# Refining a nanobody against a putative antidote protein

Target, a putative addiction module antidote protein from *Ottowia beijingensis* (possibly one domain of it): MALELQDEQRTIRIKTRPFDMANYLGSEAEITEYLRQALEDGDPAELAAALGDIARARGMTQLARDTGLSRESLYESLSGERAPSSETLFKVIRAMGYKLSLQARP

Starting binder, a nanobody: QVQLQESGGGLVQPGGSLRLSCAASGSTLSGKKVGWYRQAPGKQREPVAISIFTNRGIYAEPVKGRFTISRDNAQNKVYLQMNSLKPEDTAVYYCWLAPYLRDDESWGQGTQVTVSS

A model of the two together, with the target as the first chain:
């Protein structure tokens, strides 16, 4: 994958199918950095969309099992169209194996 | 039903600048991937810049450091600031909205950018 997620200038390779961010999240390091960037922006809809990209990259069926939510509910909640409930966000983040922590901004 | 309308193309000398705008209607841009592709004569359409978050973009290697994508979700617009233009940047530039749920990707009609001395 030519996409480099850790700097302001990233490379995109041409593909024959529509762009899908999930196709650029091939390692846990890439996934973790992508999530960090989404959280830095602070927009709940963008965070939800990022979690949706990660869910598609890792497997939506497994996430549904781990959260206790239906695949349809997850697809809708993580679409990025609108902000999901805080309950859904916390369930998904925990199921993905992350802890939330706070760091004061400078 | 999503419609994308580009503007801001034109003829410019090498080293010059242009700012492209894309106005979206029929759907909001918030939370979606939106950006710019280009197609030079005889070449395949290629991605140029994609806004993945409101304050974050992904850029093709040839345009890194020269082009900046931005968006205004409240006005439902996306912009491409193109600086230090080169003849190789000559192309039709298309606004693009990524597939969403059951909706296919959407394309604008394109705006011509010509960089020549």

Residues are numbered sequentially along each chain as shown, so the nanobody's numbers may differ from standard antibody schemes. Structures and binding effects alike were computed by a structure prediction model; nothing here was measured in a laboratory.

## The site

Antidotes of this family typically neutralize a partner toxin in bacteria. The nanobody was modelled across several of the target's helices and the loops between them. Three features stood out: a greasy patch around the target's P18 and F19, a scattering of acids (E40, D41, E46, D53 and E81), and a strand-like stretch from Q9 to I12 that offers its backbone.

In the starting design, binder residues K33, I50 and W96 all met the target's F19, while P99 rested on P18. K33 also formed a salt bridge with D53, and R56 formed salt bridges with E40 and D41. Binder F53 sat among Y34, Q37, A38, E46 and A50. Y100 and L101, in CDR3, covered S79, and K64 held the backbone of Q9 and R10. Each mutant below was built from the best design so far and compared with it.

## CDR1 beside D53 and E46

The first mutant combined two swaps, K33Y in CDR1 and R56N in CDR2. K33 lay against the target's F19 and paired with D53; R56 lay against Q37 and paired with E40 and D41. Together the swaps were predicted to weaken binding, so the starting design stayed in place. The model did not settle on a reliable arrangement, so the new contacts are unknown. Both swaps removed a positive charge facing acids, which may explain the loss, but the pair cannot be separated.

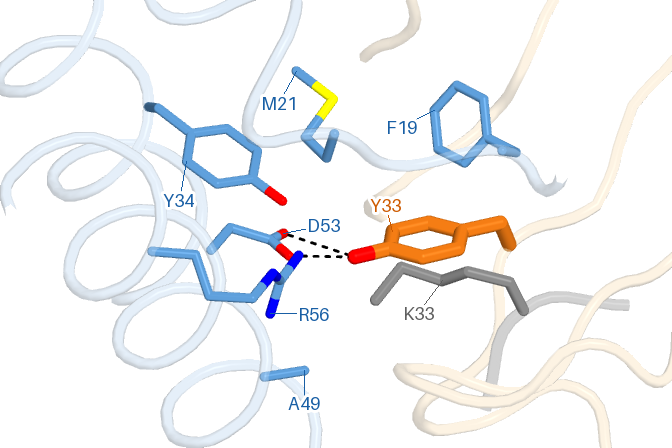
K33Y, with the old side chain in gray, the new one in orange and the target's F19, M21, Y34, A49, D53 and R56 in blue. Each close-up shows one of several predicted models, with close polar atoms joined by dashes; the text follows the consensus of the predictions, so the two can differ.

The next mutant carried G31Y. G31, also in CDR1, only grazed the target's E46, A49, S79 and G80. The swap was predicted to weaken binding and was not kept. Its pose was too uncertain to read, but a large ring may have had little room where glycine had passed so close.

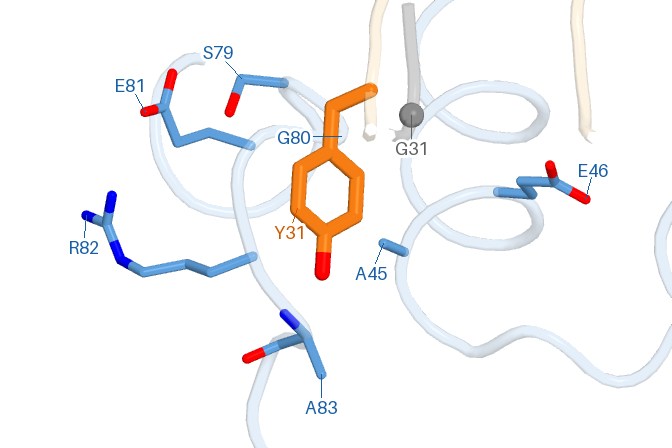
G31Y, laid onto the earlier design's pose, near the target's A45, E46, S79, G80, E81, R82 and A83.

G31P tested a smaller, more rigid residue at the same light contact. This mutant, too, was predicted to bind less well than the best design so far, which remained unchanged. No dependable contacts emerged for P31. Proline is still bulkier than glycine, so crowding remains a possible reason.

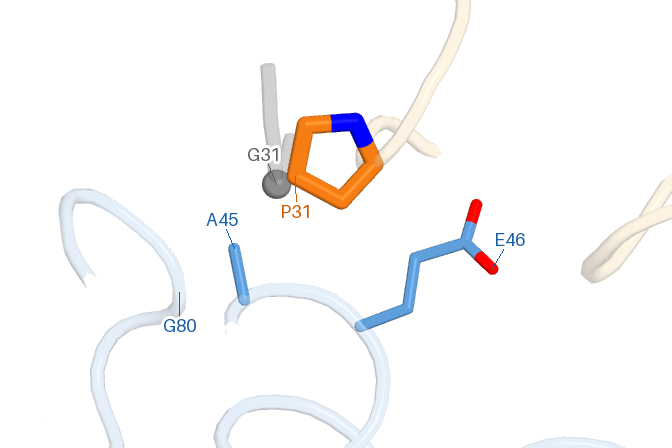
G31P near the target's A45, E46 and G80.

## CDR2 and CDR3 around P18 and F19

I50, in CDR2, lay against the target's F19, and I50G removed its side chain. Binding was predicted to weaken, and isoleucine was retained. The mutant's own contacts could not be trusted, but glycine has no greasy side chain to offer F19, which probably cost some of the packing.

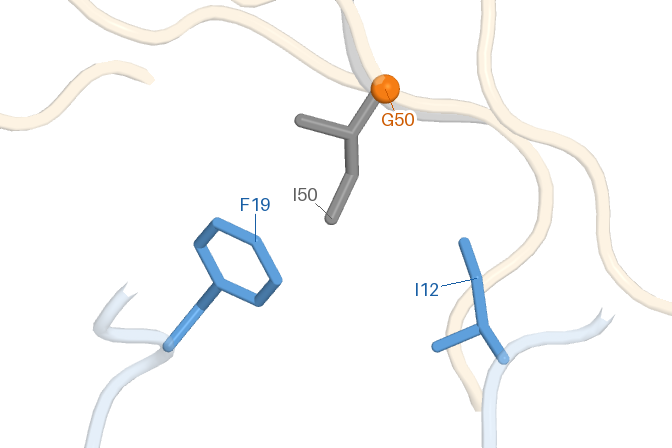
I50G, laid onto the earlier design's pose, near the target's I12 and F19.

I50F went the other way, placing a larger, aromatic side chain opposite F19. It was again predicted to weaken binding, and the design was left as it was. With no reliable pose to inspect, the likeliest reading is one of size: the space suited isoleucine better than either nothing or a bulky ring.

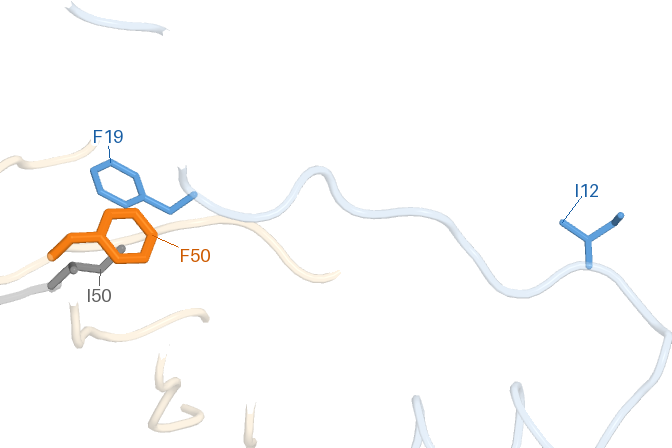
I50F near the target's I12 and F19.

Two CDR3 swaps then came together, W96K and P99W. W96 had packed against the target's F19, and P99 against its neighbor P18. The double mutant was predicted to weaken binding and was set aside. Its interface was not resolved with confidence. Lysine gives up the aromatic surface facing F19, and tryptophan is far larger than proline, but this mutant could not show which change mattered.

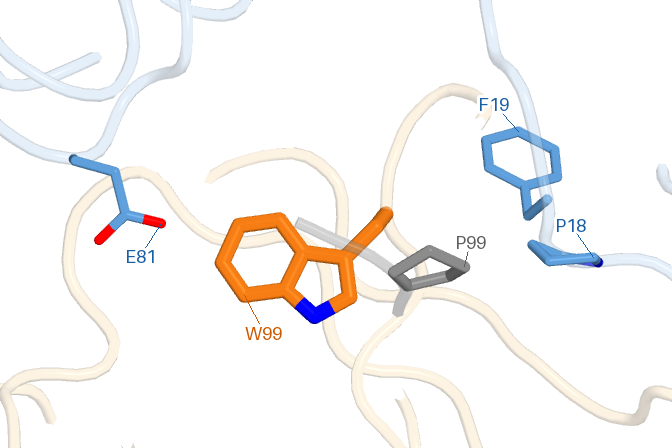
P99W, from the double mutant, near the target's P18, F19 and E81.

## The outer part of CDR2

G57 made no steady contact with the target, and G57Y put a large aromatic residue there. The mutant was predicted to weaken binding, and G57 stayed. Y57 had no trustworthy placement, and the contacts do not explain the loss.

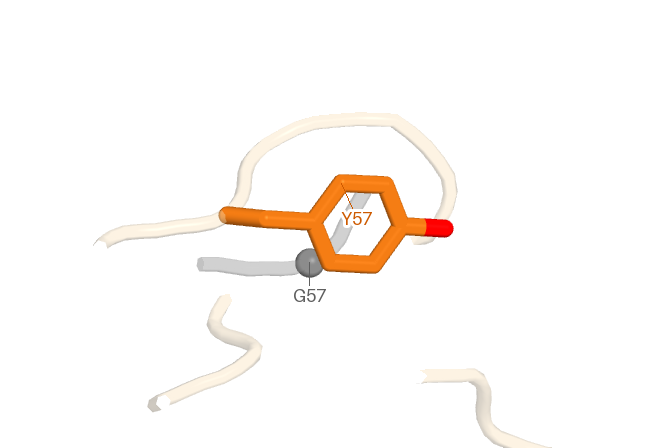
G57Y, with no target residue close enough to be drawn.

R56H revisited the arginine that lay on the target's Q37 and paired with E40 and D41. Predicted binding hardly changed, and the swap was not carried forward. H56 still lay against Q37 and made a hydrogen bond to E40. Elsewhere, binder I52 gained packing on F19 and Y34, and N55 gained a hydrogen bond to D41. Histidine is also polar, which may be why it could stand in for arginine here.

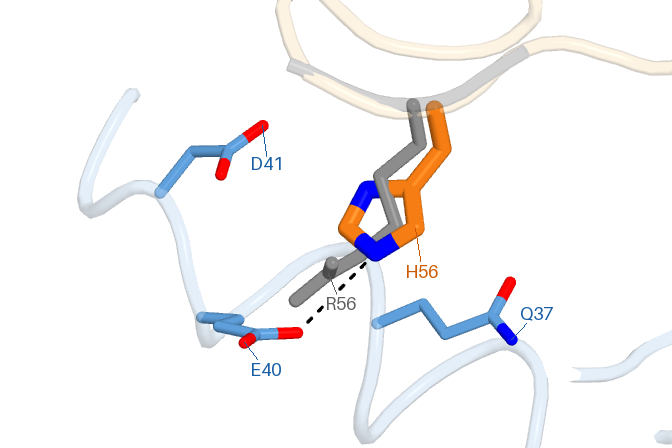
R56H near the target's Q37, E40 and D41.

## CDR3 and CDR1 along the loops

R102, in CDR3, made only a faint contact with the target's Y75, and R102E reversed its charge. Predicted binding stayed about the same, so the best design so far did not change. E102 had no steady contact, and binder R56 lost its salt bridge with E40. A side chain so lightly engaged probably had little influence either way.

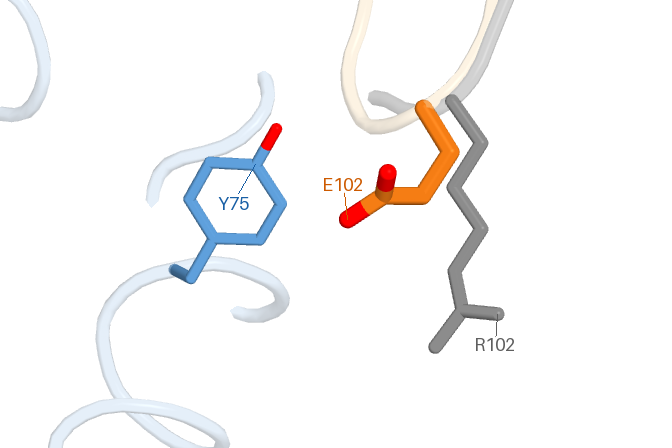
R102E near the target's Y75.

G31H brought a polar ring to the glycine that skimmed E46, A49, S79 and G80. The mutant was predicted to weaken binding and was dropped. Its pose was not reliable. Histidine might have been expected to suit nearby E46, but its bulk may have outweighed that, as with the earlier swaps here.

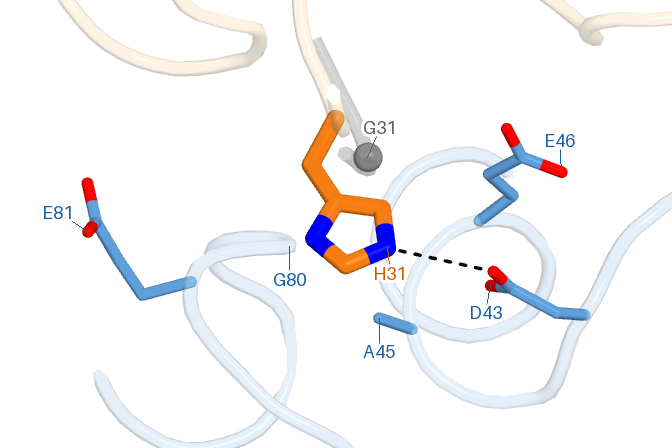
G31H near the target's D43, A45, E46, G80 and E81.

P99W now appeared alone, replacing the proline that lay against the target's P18. It was predicted to weaken binding, and P99 was kept. The new contacts were again unclear, but this single swap showed that P99W was harmful by itself in the model, probably because tryptophan is so much larger. The effect of W96K remained unresolved.

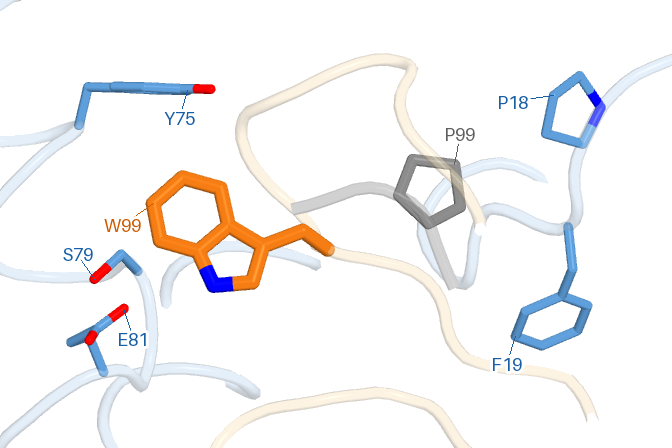
P99W alone, laid onto the earlier design's pose, near the target's P18, F19, Y75, S79 and E81.

Another double mutant paired K33G with N55Y. K33 touched F19 and formed the salt bridge with D53, while N55 made only slight contact with D41. The pair was predicted to weaken binding and was rejected. No firm pose came out. Losing lysine's charge opposite D53 is a plausible cause, though N55Y may have contributed.

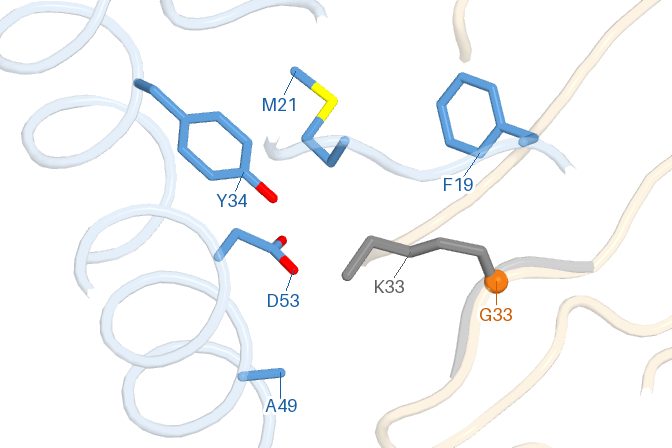
K33G, laid onto the earlier design's pose, near the target's F19, M21, Y34, A49 and D53.

G57D and Y100E were also made together. G57 still had no steady target contact; Y100, in CDR3, packed on S79 and E81, and its side chain made a hydrogen bond to the backbone of E81. Binding was predicted to weaken, so neither swap was kept. The pose was uncertain. A negative charge at position 100 could be repelled by the target's E81, but G57D cannot be ruled out as a cause.

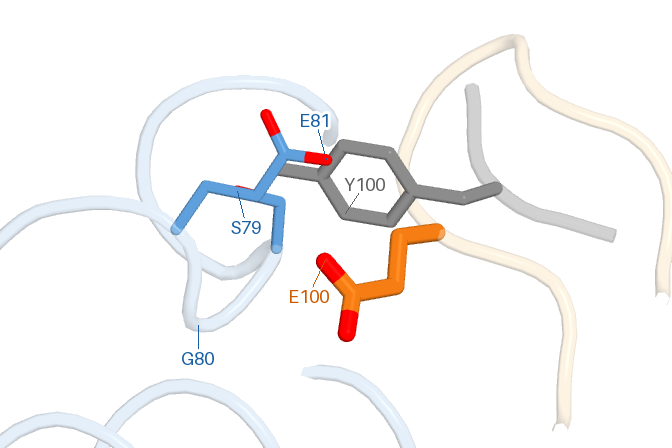
Y100E near the target's S79, G80 and E81.

Y100G removed that same tyrosine side chain, along with its packing and its hydrogen bond. The mutant was predicted to strengthen binding by a large margin and became the best design so far. G100 barely met E81, and the whole pose shifted. The backbone of binder L101 now made a hydrogen bond to E81, and the side chain of binder Y37 made one to the backbone of F19. Two contacts disappeared: P47 with I14, and the salt bridge from R56 to E40. The small glycine may have let the loop settle closer, though the contacts alone do not account for so large a gain.

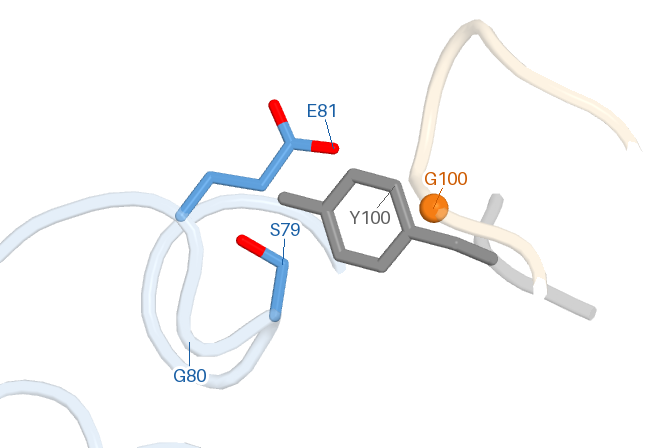
Y100G near the target's S79, G80 and E81.

With G100 in place, G31I tried a greasy, branched side chain where glycine grazed the target's E46, A49 and G80. It was predicted to weaken binding severely, and the G100 design stood. I31 had no dependable pose. Bulk again fits the result, and isoleucine also offers nothing polar to E46.

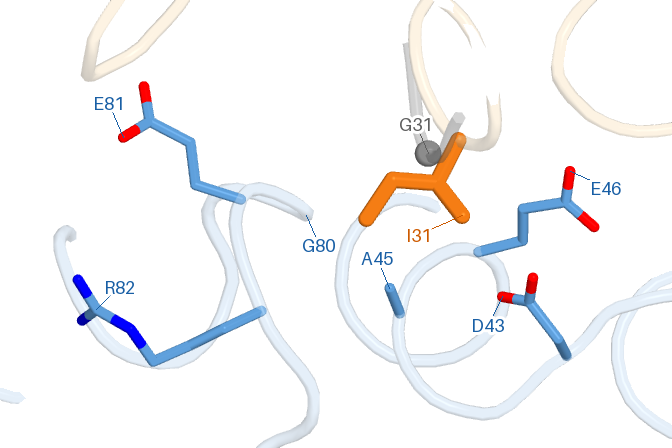
G31I, laid onto the earlier design's pose, near the target's D43, A45, E46, G80, E81 and R82.

## CDR1 and CDR2 over the acidic helix and loop

The next mutant joined S30R in CDR1 to F53L in CDR2. S30 had no steady target contact, whereas F53 packed on Y34, Q37, A38, E46 and A50. Together they were predicted to strengthen binding, and both were carried forward. R30 formed a salt bridge with the target's D43, and L53 kept all of F53's contacts except A50. Binder I52 now reached M21, and I58 reached Y24, while R56 lost its salt bridge with D41. The new charge pair is a likely contributor, but the gain belongs to the two swaps jointly.

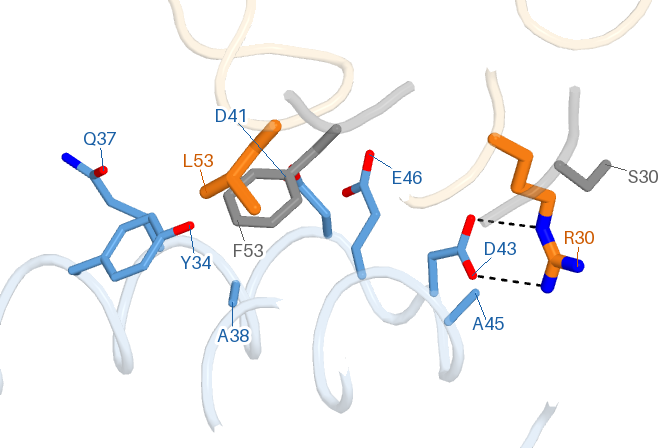
F53L and S30R near the target's Y34, Q37, A38, D41, D43, A45 and E46.

## CDR3 against Y75 and E81

L101 packed on the target's E76, S79 and E81, and its backbone made a hydrogen bond to E81. L101M was predicted to strengthen binding further, and it joined the best design so far. M101 kept those contacts and added Y75. The pose also shifted, bringing binder Y37 against R17, P47 against I12 and I52 against R10. Methionine's longer, unbranched side chain may have helped it cover more of this surface.

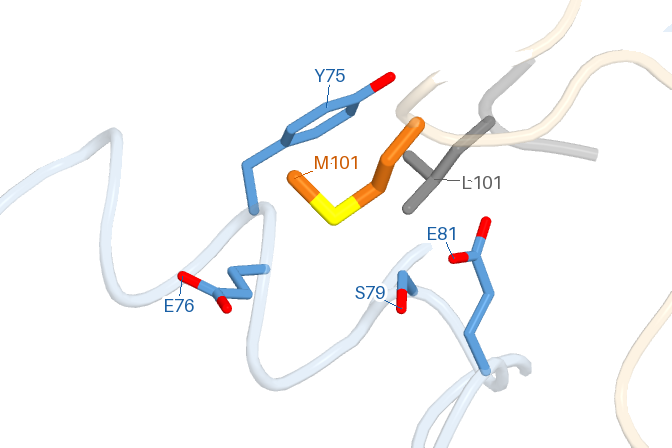
L101M near the target's Y75, E76, S79 and E81.

## CDR2 along the target's Q9 to I12 stretch

Y59 packed on the target's Q9, and its backbone shared hydrogen bonds with the backbones of R10 and I12. Y59M was predicted to weaken binding, and tyrosine was retained. M59 had no steady contact, and the pose moved. Binder I52 gained Y34 and I58 gained M21, but the recent contacts of Y37, P47 and I52 with R17, I12 and R10 were lost. Methionine lacks tyrosine's aromatic ring, which may have helped hold this edge.

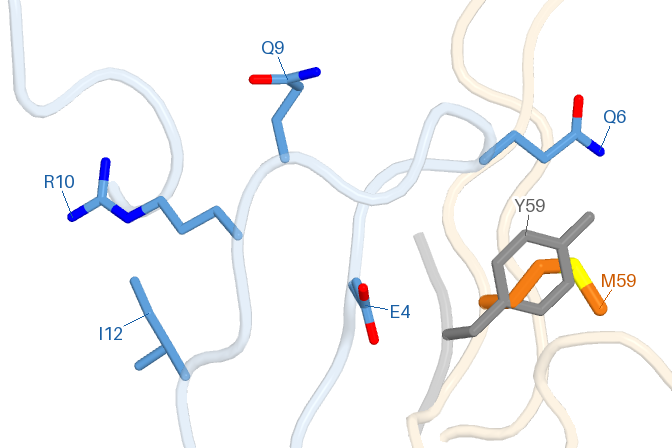
Y59M near the target's E4, Q6, Q9, R10 and I12.

R56I returned to the arginine, which in the current pose formed salt bridges with the target's D7 and E40, lay on Q37 and sat near the like-charged R36. The mutant was predicted to weaken binding severely, so arginine stayed. I56 packed on Y34 and Q37, and the pose shifted. Binder I52 gained Y34 and N73 gained a hydrogen bond to E46, while K33 lost M21, Y37 lost R17 and I52 lost R10. Isoleucine cannot replace arginine's charge beside two acids, which probably outweighed the greasy contacts it made.

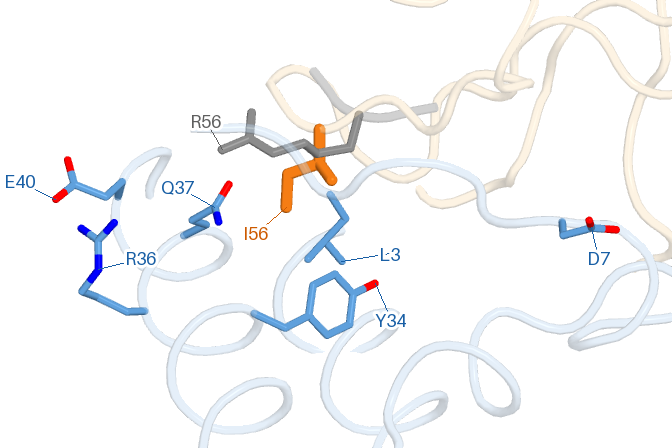
R56I near the target's L3, D7, Y34, R36, Q37 and E40.

## What this target wants from a binder

The overall best was the L101M mutant, which carried S30R, F53L, Y100G and L101M. It was predicted to bind far more strongly than the starting design, with a confidently modelled interface.

Final binder: QVQLQESGGGLVQPGGSLRLSCAASGSTLRGKKVGWYRQAPGKQREPVAISILTNRGIYAEPVKGRFTISRDNAQNKVYLQMNSLKPEDTAVYYCWLAPGMRDDESWGQGTQVTVSS

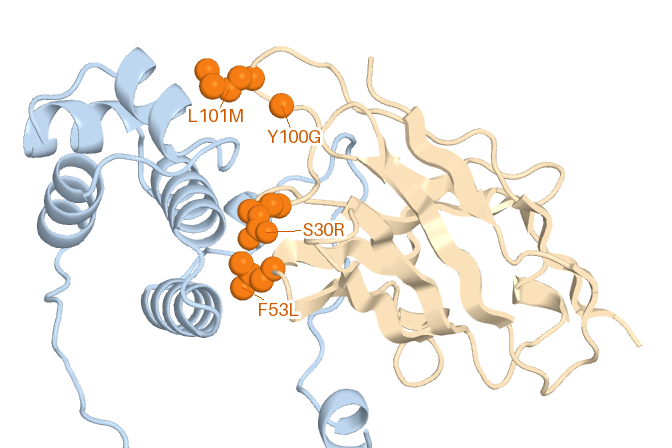
The whole final complex, with the target in pale blue, the binder in pale orange and the side chains that differ from the start as orange spheres.

The predictions favored a compact, greasy core on the target's P18 and F19. Position 50 did best with isoleucine, since both glycine and phenylalanine were predicted to be worse. Proline at 99 was preferred to tryptophan. W96 also met F19, but its only swap came with P99W, so its importance was inferred from contact alone.

Around that core, the predictions favored polar or positive side chains facing the acids. At position 56, arginine met D7 and E40; histidine was nearly equivalent in the starting design, but isoleucine was much worse in the later one. K33 paired with D53, and both mutants that removed it were predicted to be weaker, though each carried a second swap. R30 paired with D43, but its benefit cannot be separated from that of L53.

Small residues mattered where the chains ran close. Every replacement tried at G31 was predicted to weaken binding, whether aromatic, rigid, polar or greasy. Glycine was strongly favored over tyrosine at position 100, leaving the next residue to cover Y75, E76, S79 and E81, where methionine was preferred to leucine. Tyrosine at 59 was favored beside Q9, R10 and I12.

The predictions therefore advise against bulk at 31 and 99, loss of polarity at 56, and a negative charge at 100, the last with some doubt because it was tested only alongside G57D. G57 is also best left alone, although its contacts do not show why. K64, T54 and E105 made polar contacts in the final model but were never varied, so their value remains untested.